Mutating a minibinder against NifU

The target is nitrogen fixation protein NifU from Mesotoga, possibly a single domain of it: MNFEQLYSDFIMFHFKNNTHRGRLENSTHTVEGSNTSCGDSITLYLIIGRGVVNAIGFEGEGCAISQASAAVMAEILEGKSLEEAAVTIVNFEKMIAGEEYDGSKIGDAAFFEGLKEHPMRAKCAILPWKTAAKVLVSKQQKKTGA

The starting minibinder is: SARRRRRDRRRQLRQFRALERLVKRVRSLLRSPDGLTAAELQGYDDEFTRRRAALLADIRASQ

Co-folded model of the target and the binder:
């Protein structure tokens, strides 16, 4: 029995079978991020209205881990208030950094916890979340841990 | 359709969660004072293998 095998299947599932890849026609925010360590890049398209993350789309170049992470992030954040989205992003960042975090806030993204032991893979997984944080997380929320 | 795809994904994610619970349970049992016998560990490995194969087939069929 091998947790790495289940983990790999989870990544490939989200890489191949997601509904969030693609540009959004009426996005209110477009934000880019890149990971210089492995050359991954991502563009997020957000529709934010009335204090809610109404839709997330993404386009990406790079490894399956960053794109699967973006798909998981999009599923979790869609429909959340801006406050809830910020809390979720901050908790994911804590988890990857090996800090104490609230697992109830991050849903299926908890599958990426094992990557805290694999720095290169962790950088791939965190990329979409760091990119979203540019729009969804204030400096005050970053300091307080949301 | 989008509705069917959402139902398929929810079902498949539940199966991922069930497999994760199985792995975590076995890891906990291996760390316990009594551990697991070889037969018990083989039984859990067989269950994992069967459920993983079914999940992958479900994913393939829902494309």
């Amino acid at each position: 029995m091998n947790f790495e095998q289940l983990y790999s299947d989870f990544i490939m599932f989200h890489f191949k079978n997601n509904t969030h890849r693609g540009r959004l026609e009426n996005s209110t925010h477009t934000v880019e991020g890149s990971n210089t360590s492995c050359g991954d890049s991502i563009t997020l398209y957000l529709i934010i209205g009335r204090g809610v993350v109404n839709a997330i789309g993404f386009e990406g170049e790079g490894c399956a881990i960053s794109q699967a992470s973006a798909a998981v992030m999009a599923e979790i954040l869609e429909g959340k208030s801006l406050e809830e989205a910020a809390v979720t992003i901050v908790n994911f960042e804590k988890m990857i950094a090996g800090e104490e975090y609230d697992g109830s806030k991050i849903g299926d993204a908890a599958f990426f916890e094992g990557l805290k032991e694999h720095p290169m893979r962790a950088k791939c997984a965190i990329l979409p979340w760091k990119t979203a944080a540019k729009v969804l997380v204030s400096k005050q929320q970053k300091k307080t841990g949301a | 359709s989008a509705r069917r795809r959402r139902r398929d994904r929810r079902r498949q994610l539940r199966q991922f969660r069930a497999l994760e619970r199985l792995v975590k349970r076995v890891r906990s049992l291996l760390r316990s004072p009594d551990g697991l016998t070889a037969a018990e560990l083989q039984g859990y490995d067989d269950e994992f293998t069967r459920r993983r194969a079914a999940l992958l087939a479900d994913i393939r069929a829902s494309q």

All structures and binding effects described here are predictions, not measurements.

1. If the binder carried R9→N + L13→M + V23→D, would its predicted binding get stronger? No, it would weaken sharply relative to the template, the best design so far and for now the starting one. In the template, binder R9 and L13 lie against target F13, and R9 also hydrogen-bonds to target H14 and the N17 backbone and pairs with E75. Binder V23 touches target M1 and F3. The variant cannot be placed reliably, perhaps because it loses a salt bridge and puts a charge beside nonpolar side chains.

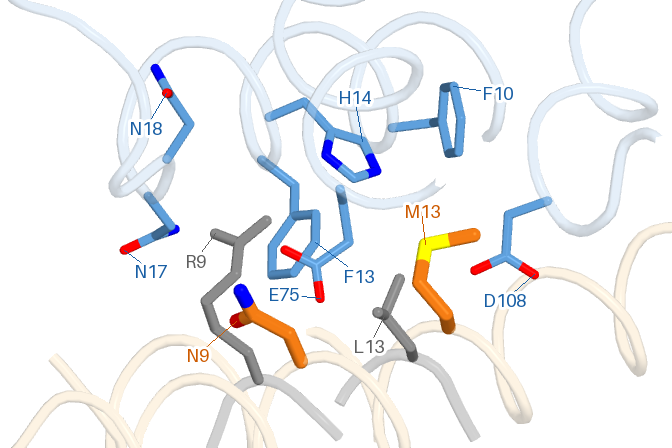
L13→M and R9→N near target F13, H14, N17 and E75, with old side chains gray, new ones orange and target residues blue. Dashes in these pictures mark polar contacts in a single prediction; the text counts only contacts that most of the models share.

2. What is the predicted verdict on F16→L + R17→Y? Strongly detrimental. Binder F16, on helix 1, nestles among target L6, D9, F10, F13 and F111, while its neighbor R17 forms a salt bridge with target D108. No dependable binding mode emerges for the variant. Leucine probably fills less of the pocket and tyrosine lacks the positive charge, so either could be responsible.

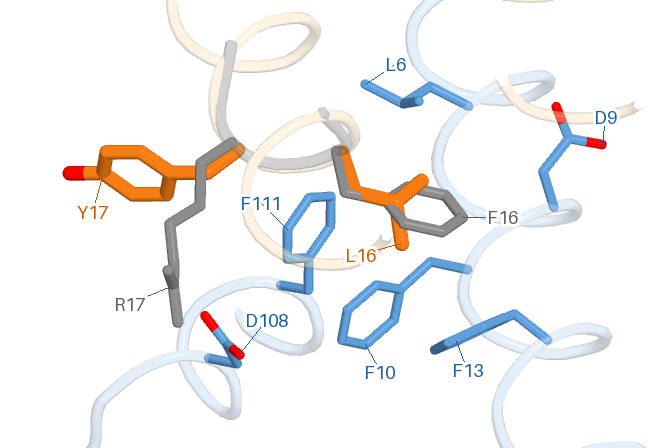
F16→L and R17→Y overlaid on the template's pose, with target F10, F13, D108 and F111.

3. How would binding shift if the binder took on E20→Q + Y44→T + D45→L? It is predicted to weaken greatly. Binder E20 rests on target F3 and F111. On helix 2, Y44 grazes target M1 and D45 hydrogen-bonds to its backbone. A leucine side chain cannot make that bond, but the variant's position is uncertain and the mutations cannot be judged separately.

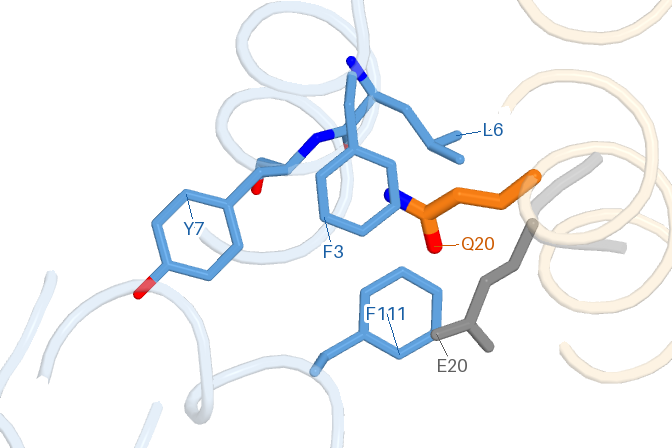
E20→Q overlaid on the template's pose, near target F3 and F111.

4. Is Q12→R + L13→Q + F48→R a predicted improvement over the template? No, it is a large setback, with no convincing bound arrangement. Binder Q12 and L13 normally meet target F13, and F48 on helix 2 covers target M1 and L6. Making positions 13 and 48 polar or charged plausibly spoils the fit to these greasy surfaces.

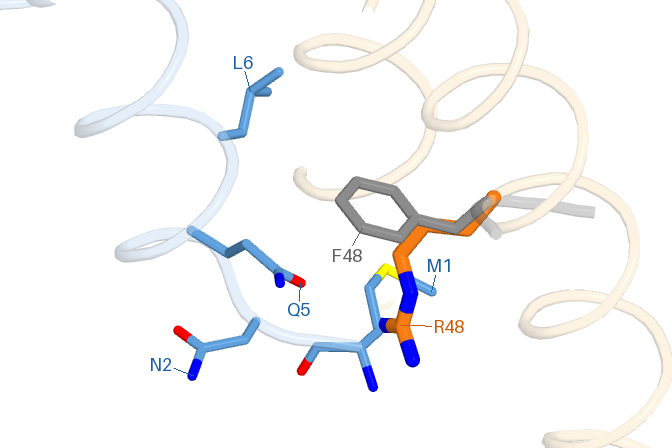
F48→R overlaid on the template's pose, beside target M1 and L6.

5. Say we engineer E20→M + A38→P + F48→L into the binder: gain, loss or no real change? No real change is predicted, so the template stays. Binder M20 keeps target F111 but gives up F3, and binder L48 keeps target M1 but gives up L6. Binder V23 also loses target M1, while position 38 makes no lasting contact either way. These lost contacts may be dispensable, or the mutations may offset one another.

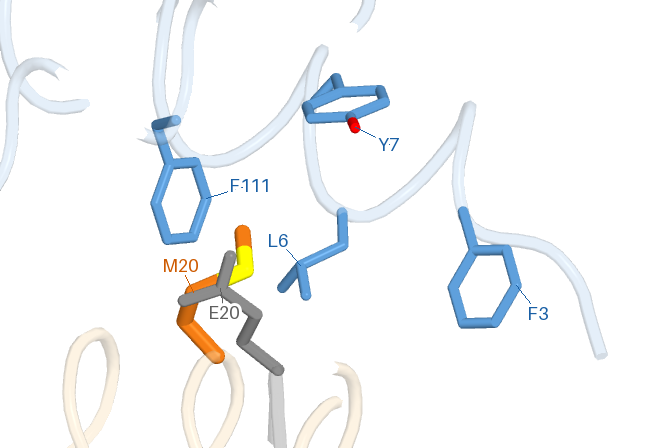
E20→M near target F3, L6 and F111.

6. If the binder carried L13→P + R52→L, would its modelled binding get stronger? No, it would be much weaker. Binder L13 touches target F13, and R52 on helix 2 lies along target Q5 and forms a salt bridge with D9. The variant finds no clear placement. Proline may distort helix 1, and leucine cannot replace the charge pairing.

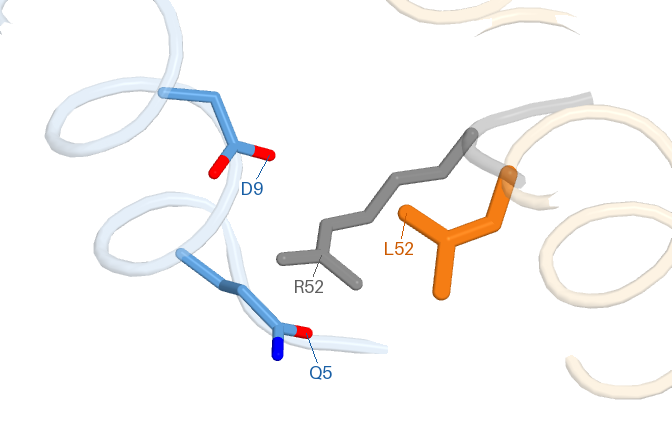
R52→L overlaid on the template's pose, with target Q5 and D9.

7. What is the computed verdict on L19→K? Strongly detrimental. Binder L19, on helix 1, sits against target L6, and this mutation alone leaves the complex without a reliable structure. A likely reason is the cost of drawing lysine's charge out of water and into a hydrophobic contact.

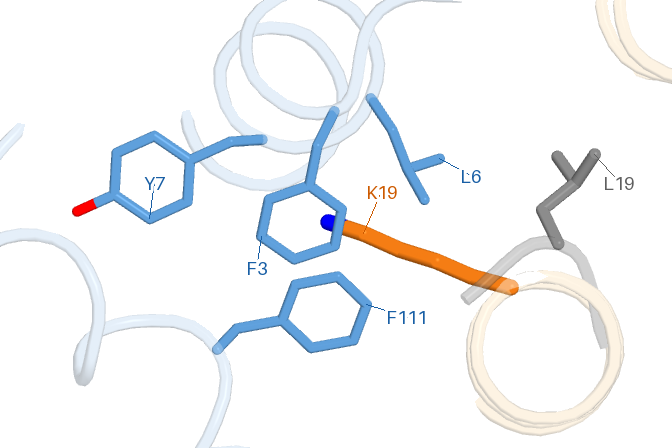
L19→K overlaid on the template's pose, near target F3, L6 and Y7.

8. How would binding shift with R9→Y + V26→L? It is expected to weaken. Binder R9 links target F13, H14, N17 and E75, while binder V26 touches target M1. Tyrosine cannot keep the salt bridge to E75, and leucine might crowd M1, although the variant's placement is too uncertain to confirm either cause.

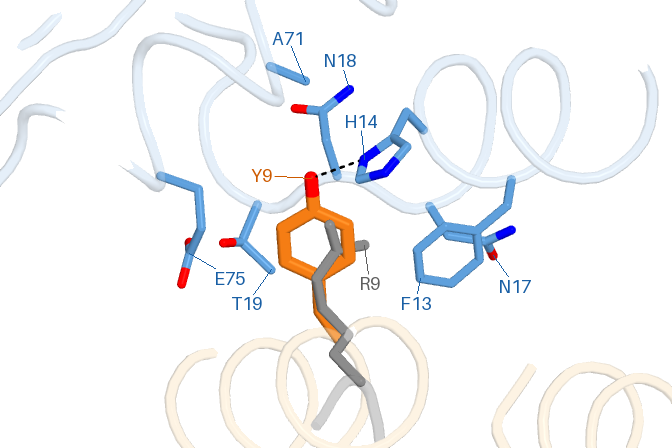
R9→Y among target F13, H14, N17 and E75.

9. Does R9→H + Q12→R improve on the template? No, predicted binding falls steeply, and no trustworthy complex emerges. Both original binder residues touch target F13. Histidine, shorter and mostly uncharged, probably cannot reproduce the links from R9 to target H14, N17 and E75. An arginine one helical turn away does not rescue the variant.

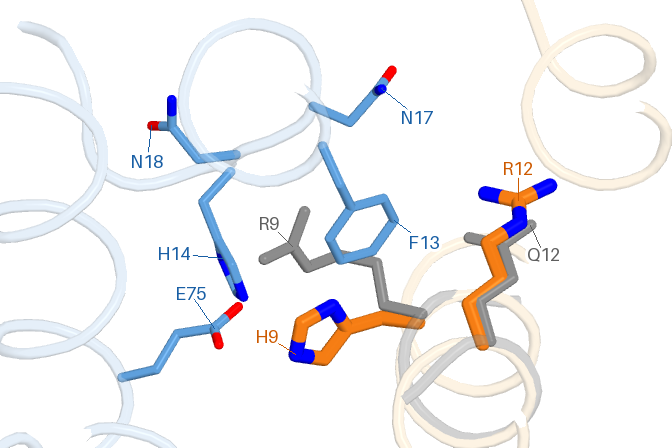
R9→H and Q12→R overlaid on the template's pose, near target F13, N17 and E75.

10. Say we introduce R52→I: gain, loss or no real change? A large predicted loss. Binder R52 contacts target Q5 and pairs with D9, whereas the isoleucine variant has no settled binding mode. This step isolates position 52 and suggests that the acidic site needs a long, positive partner.

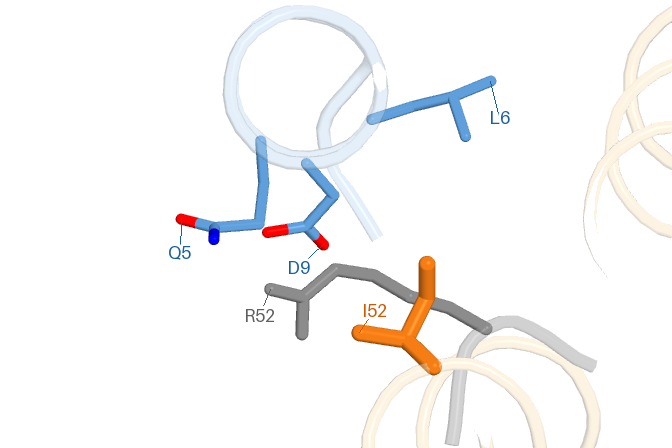
R52→I beside target Q5, L6 and D9.

11. If the binder carried E20→R, would its predicted binding get stronger? Yes, much stronger, and this variant becomes the template. Binder E20 rests on target F3 and F111 without a salt bridge. R20 keeps F111, trades F3 for A110 and forms a salt bridge with target E113. Reversing the charge appears to suit this acidic edge, while arginine's long stem still supplies packing.

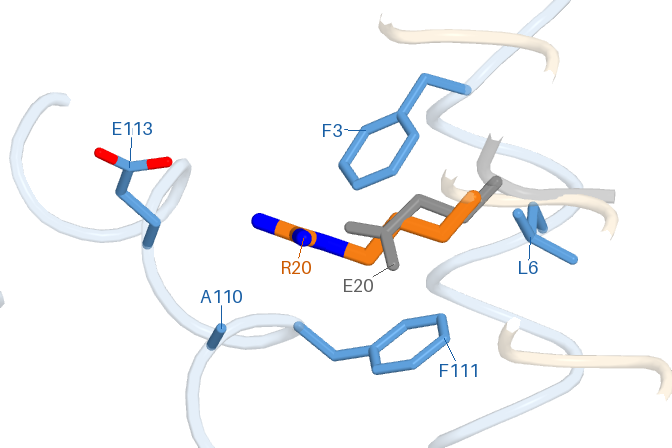
E20→R with target F3, A110, F111 and E113.

12. What is the predicted verdict on L13→V? Detrimental. Binder residue 13 touches target F13 both before and after, so the contacts alone do not explain the decline. Valine's shorter reach or its lower preference for helices could contribute.

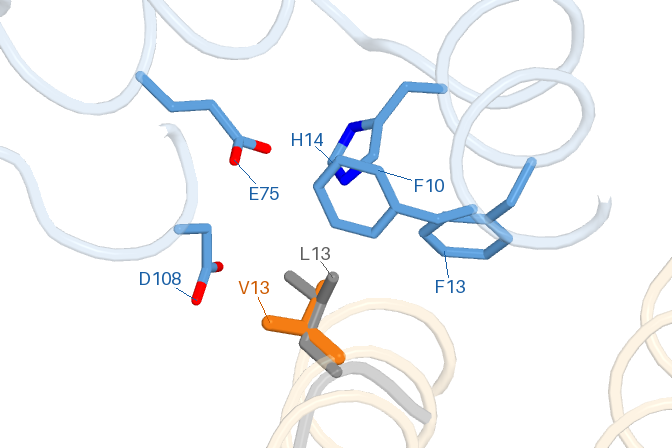
L13→V near target F10, F13 and H14.

13. How would binding shift if the binder took on F16→Y? It is predicted to weaken greatly. Binder Y16 keeps target L6, D9, F10 and F13 and adds a hydrogen bond to the D9 backbone. However, it loses target F111, and binder L56 loses target D9. Accommodating the hydroxyl seems to disturb a snug pocket, costing more than the new bond returns.

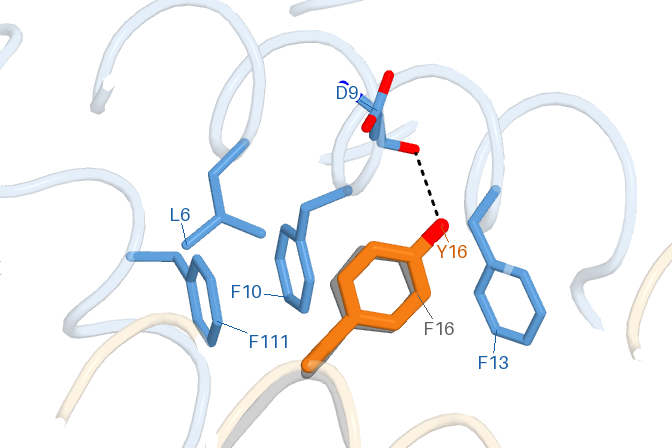
F16→Y among target L6, D9, F10, F13 and F111.

14. Is R27→S + R52→W a computed improvement over the template? No, it is far worse, with no reliable placement. Binder R27 only brushes target F3, whereas binder R52 supplies the salt bridge to target D9. Losing that bridge would fit steps 6 and 10, though tryptophan's bulk or the serine may also matter.

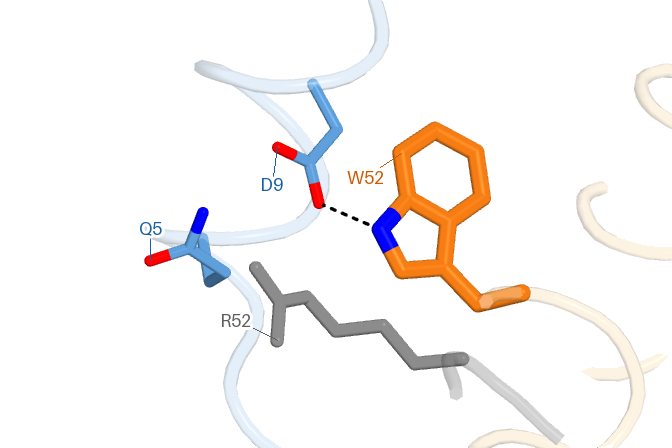
R52→W beside target Q5 and D9.

15. Say we engineer in Q12→I + V23→L + S28→A: gain, loss or no real change? A predicted gain, and all three mutations join the template. Binder I12 still meets target F13, and position 28 stays clear of the interface. Binder L23 keeps valine's contacts with target M1 and F3 and extends to N2 and L6, while binder K24 now reaches F3. In exchange, binder R9 loses its hydrogen bond to target H14, and binder F48 loses target L6. Fuller packing by L23 is a plausible cause, but it is not tested alone.

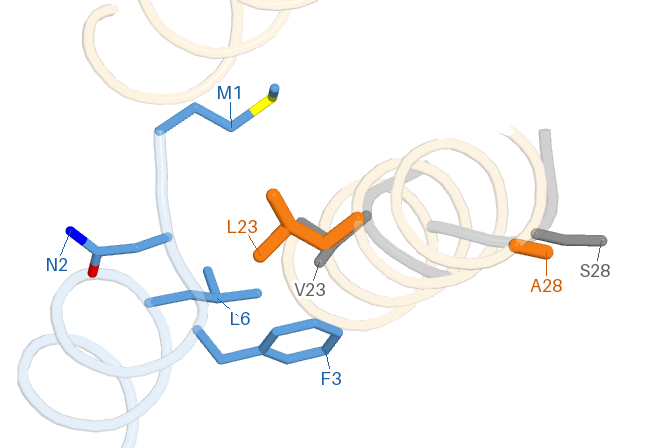
V23→L and S28→A, with target M1, N2, F3 and L6.

16. If the binder carried L19→F + R20→K, would its modelled binding get stronger? No, it would weaken sharply. Binder F19 keeps target L6 and adds M1. Binder K20 retains only target F111, losing arginine's salt bridge with E113 and both its packing and its backbone hydrogen bond with A110. Positive charge alone may be insufficient here, although the bulkier F19 could share the blame.

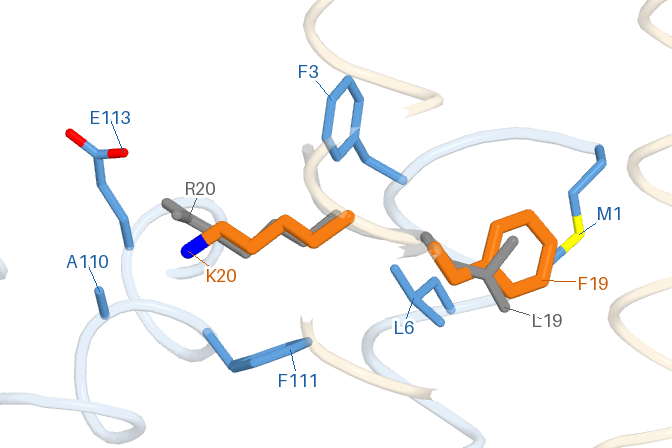
R20→K and L19→F near target M1, L6, A110, F111 and E113.

17. What is the predicted verdict on R9→H + R20→F + L23→V? Detrimental. Binder H9 stays on target F13, but loses N17 and makes a hydrogen bond to E75 in place of the salt bridge. Binder F20 meets target L6, F10 and F111 while giving up A110 and E113, and binder V23 retreats to target M1 and F3. Elsewhere, target F111 swaps binder F16 for R17, target F3 loses binder K24, and binder F48 gains target N2 and L6. The new packing apparently cannot make up for what is lost.

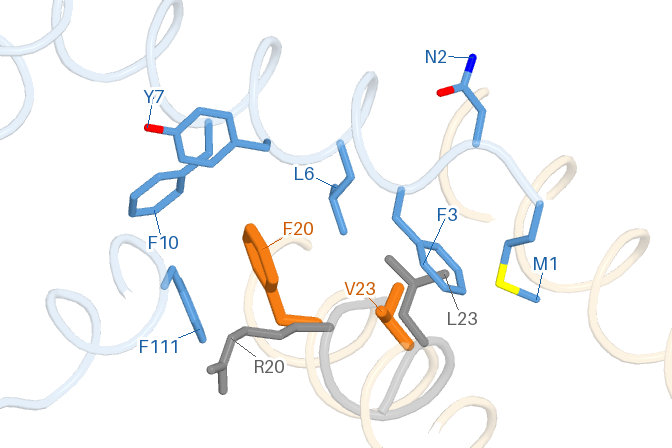
R20→F and L23→V with target M1, F3, L6, F10 and F111.

18. How would binding shift with L19→D + V26→S + R27→Q? It is expected to drop steeply, and the bound structure becomes uncertain. Binder L19, V26 and R27 rest on target L6, M1 and F3, respectively. Aspartate and serine are probably poor partners for this nonpolar patch, echoing the charge placed at position 19 in step 7.

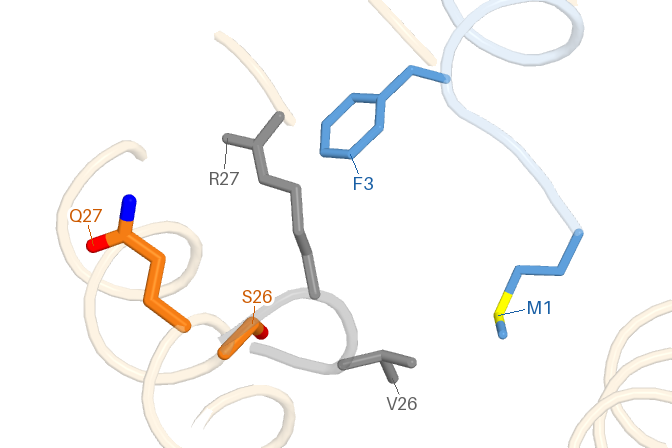
R27→Q and V26→S overlaid on the template's pose, beside target M1 and F3.

19. Is L30→Q + D34→R an improvement over the template? Yes, predicted binding improves, and both mutations are kept. Neither binder position 30, on helix 1, nor 34, in the loop, holds a lasting target contact before or after. Binder Q63 gains a hydrogen bond to target N17, but the contacts do not reveal how these mutations help.

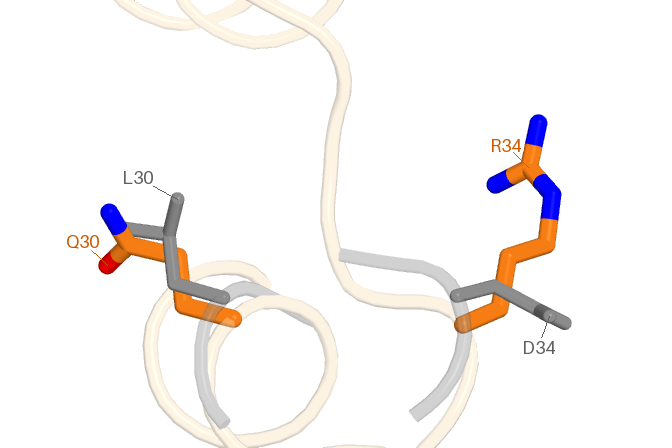
L30→Q and D34→R, with no target residue near enough to draw.

The best design carries Q12→I + E20→R + V23→L + S28→A + L30→Q + D34→R. Its interface is modelled with confidence, and it is predicted to bind far better than the starting design.

Its sequence is: SARRRRRDRRRILRQFRALRRLLKRVRALQRSPRGLTAAELQGYDDEFTRRRAALLADIRASQ

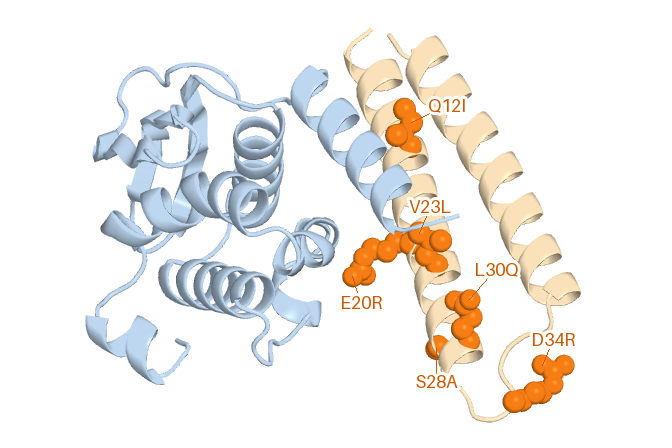
The final complex, with the target pale blue, the binder pale orange and side chains that differ from the start as orange spheres.

Against this target, the predictions favor a closely fitted hydrophobic face on helix 1. Its center is phenylalanine at binder position 16, among target L6, D9, F10, F13 and F111. Leucine is favored at binder 13 against target F13, and at binder 19 against target L6. Binder I12 and L23 extend this face, though their support comes from combined mutations, as does that for Q30 and R34 outside the interface.

Around this face, the predictions favor arginines opposite the target's acids. The clearest cases are binder R20 with target E113 and binder R52 with target D9. Binder R9 and R17, facing target E75 and D108, also seem worth keeping, but neither is tested alone. On helix 2, binder Y44, D45 and F48 hold target M1, and leucine at 48 is tolerated in one combination.

The predictions argue against a charge at binder 19, a hydroxyl on the ring at 16, a shortened side chain at 13 and a hydrophobic replacement at 52. With less certainty, they also discourage charges at 23 and 48, proline at 13, and lysine in place of arginine at 20.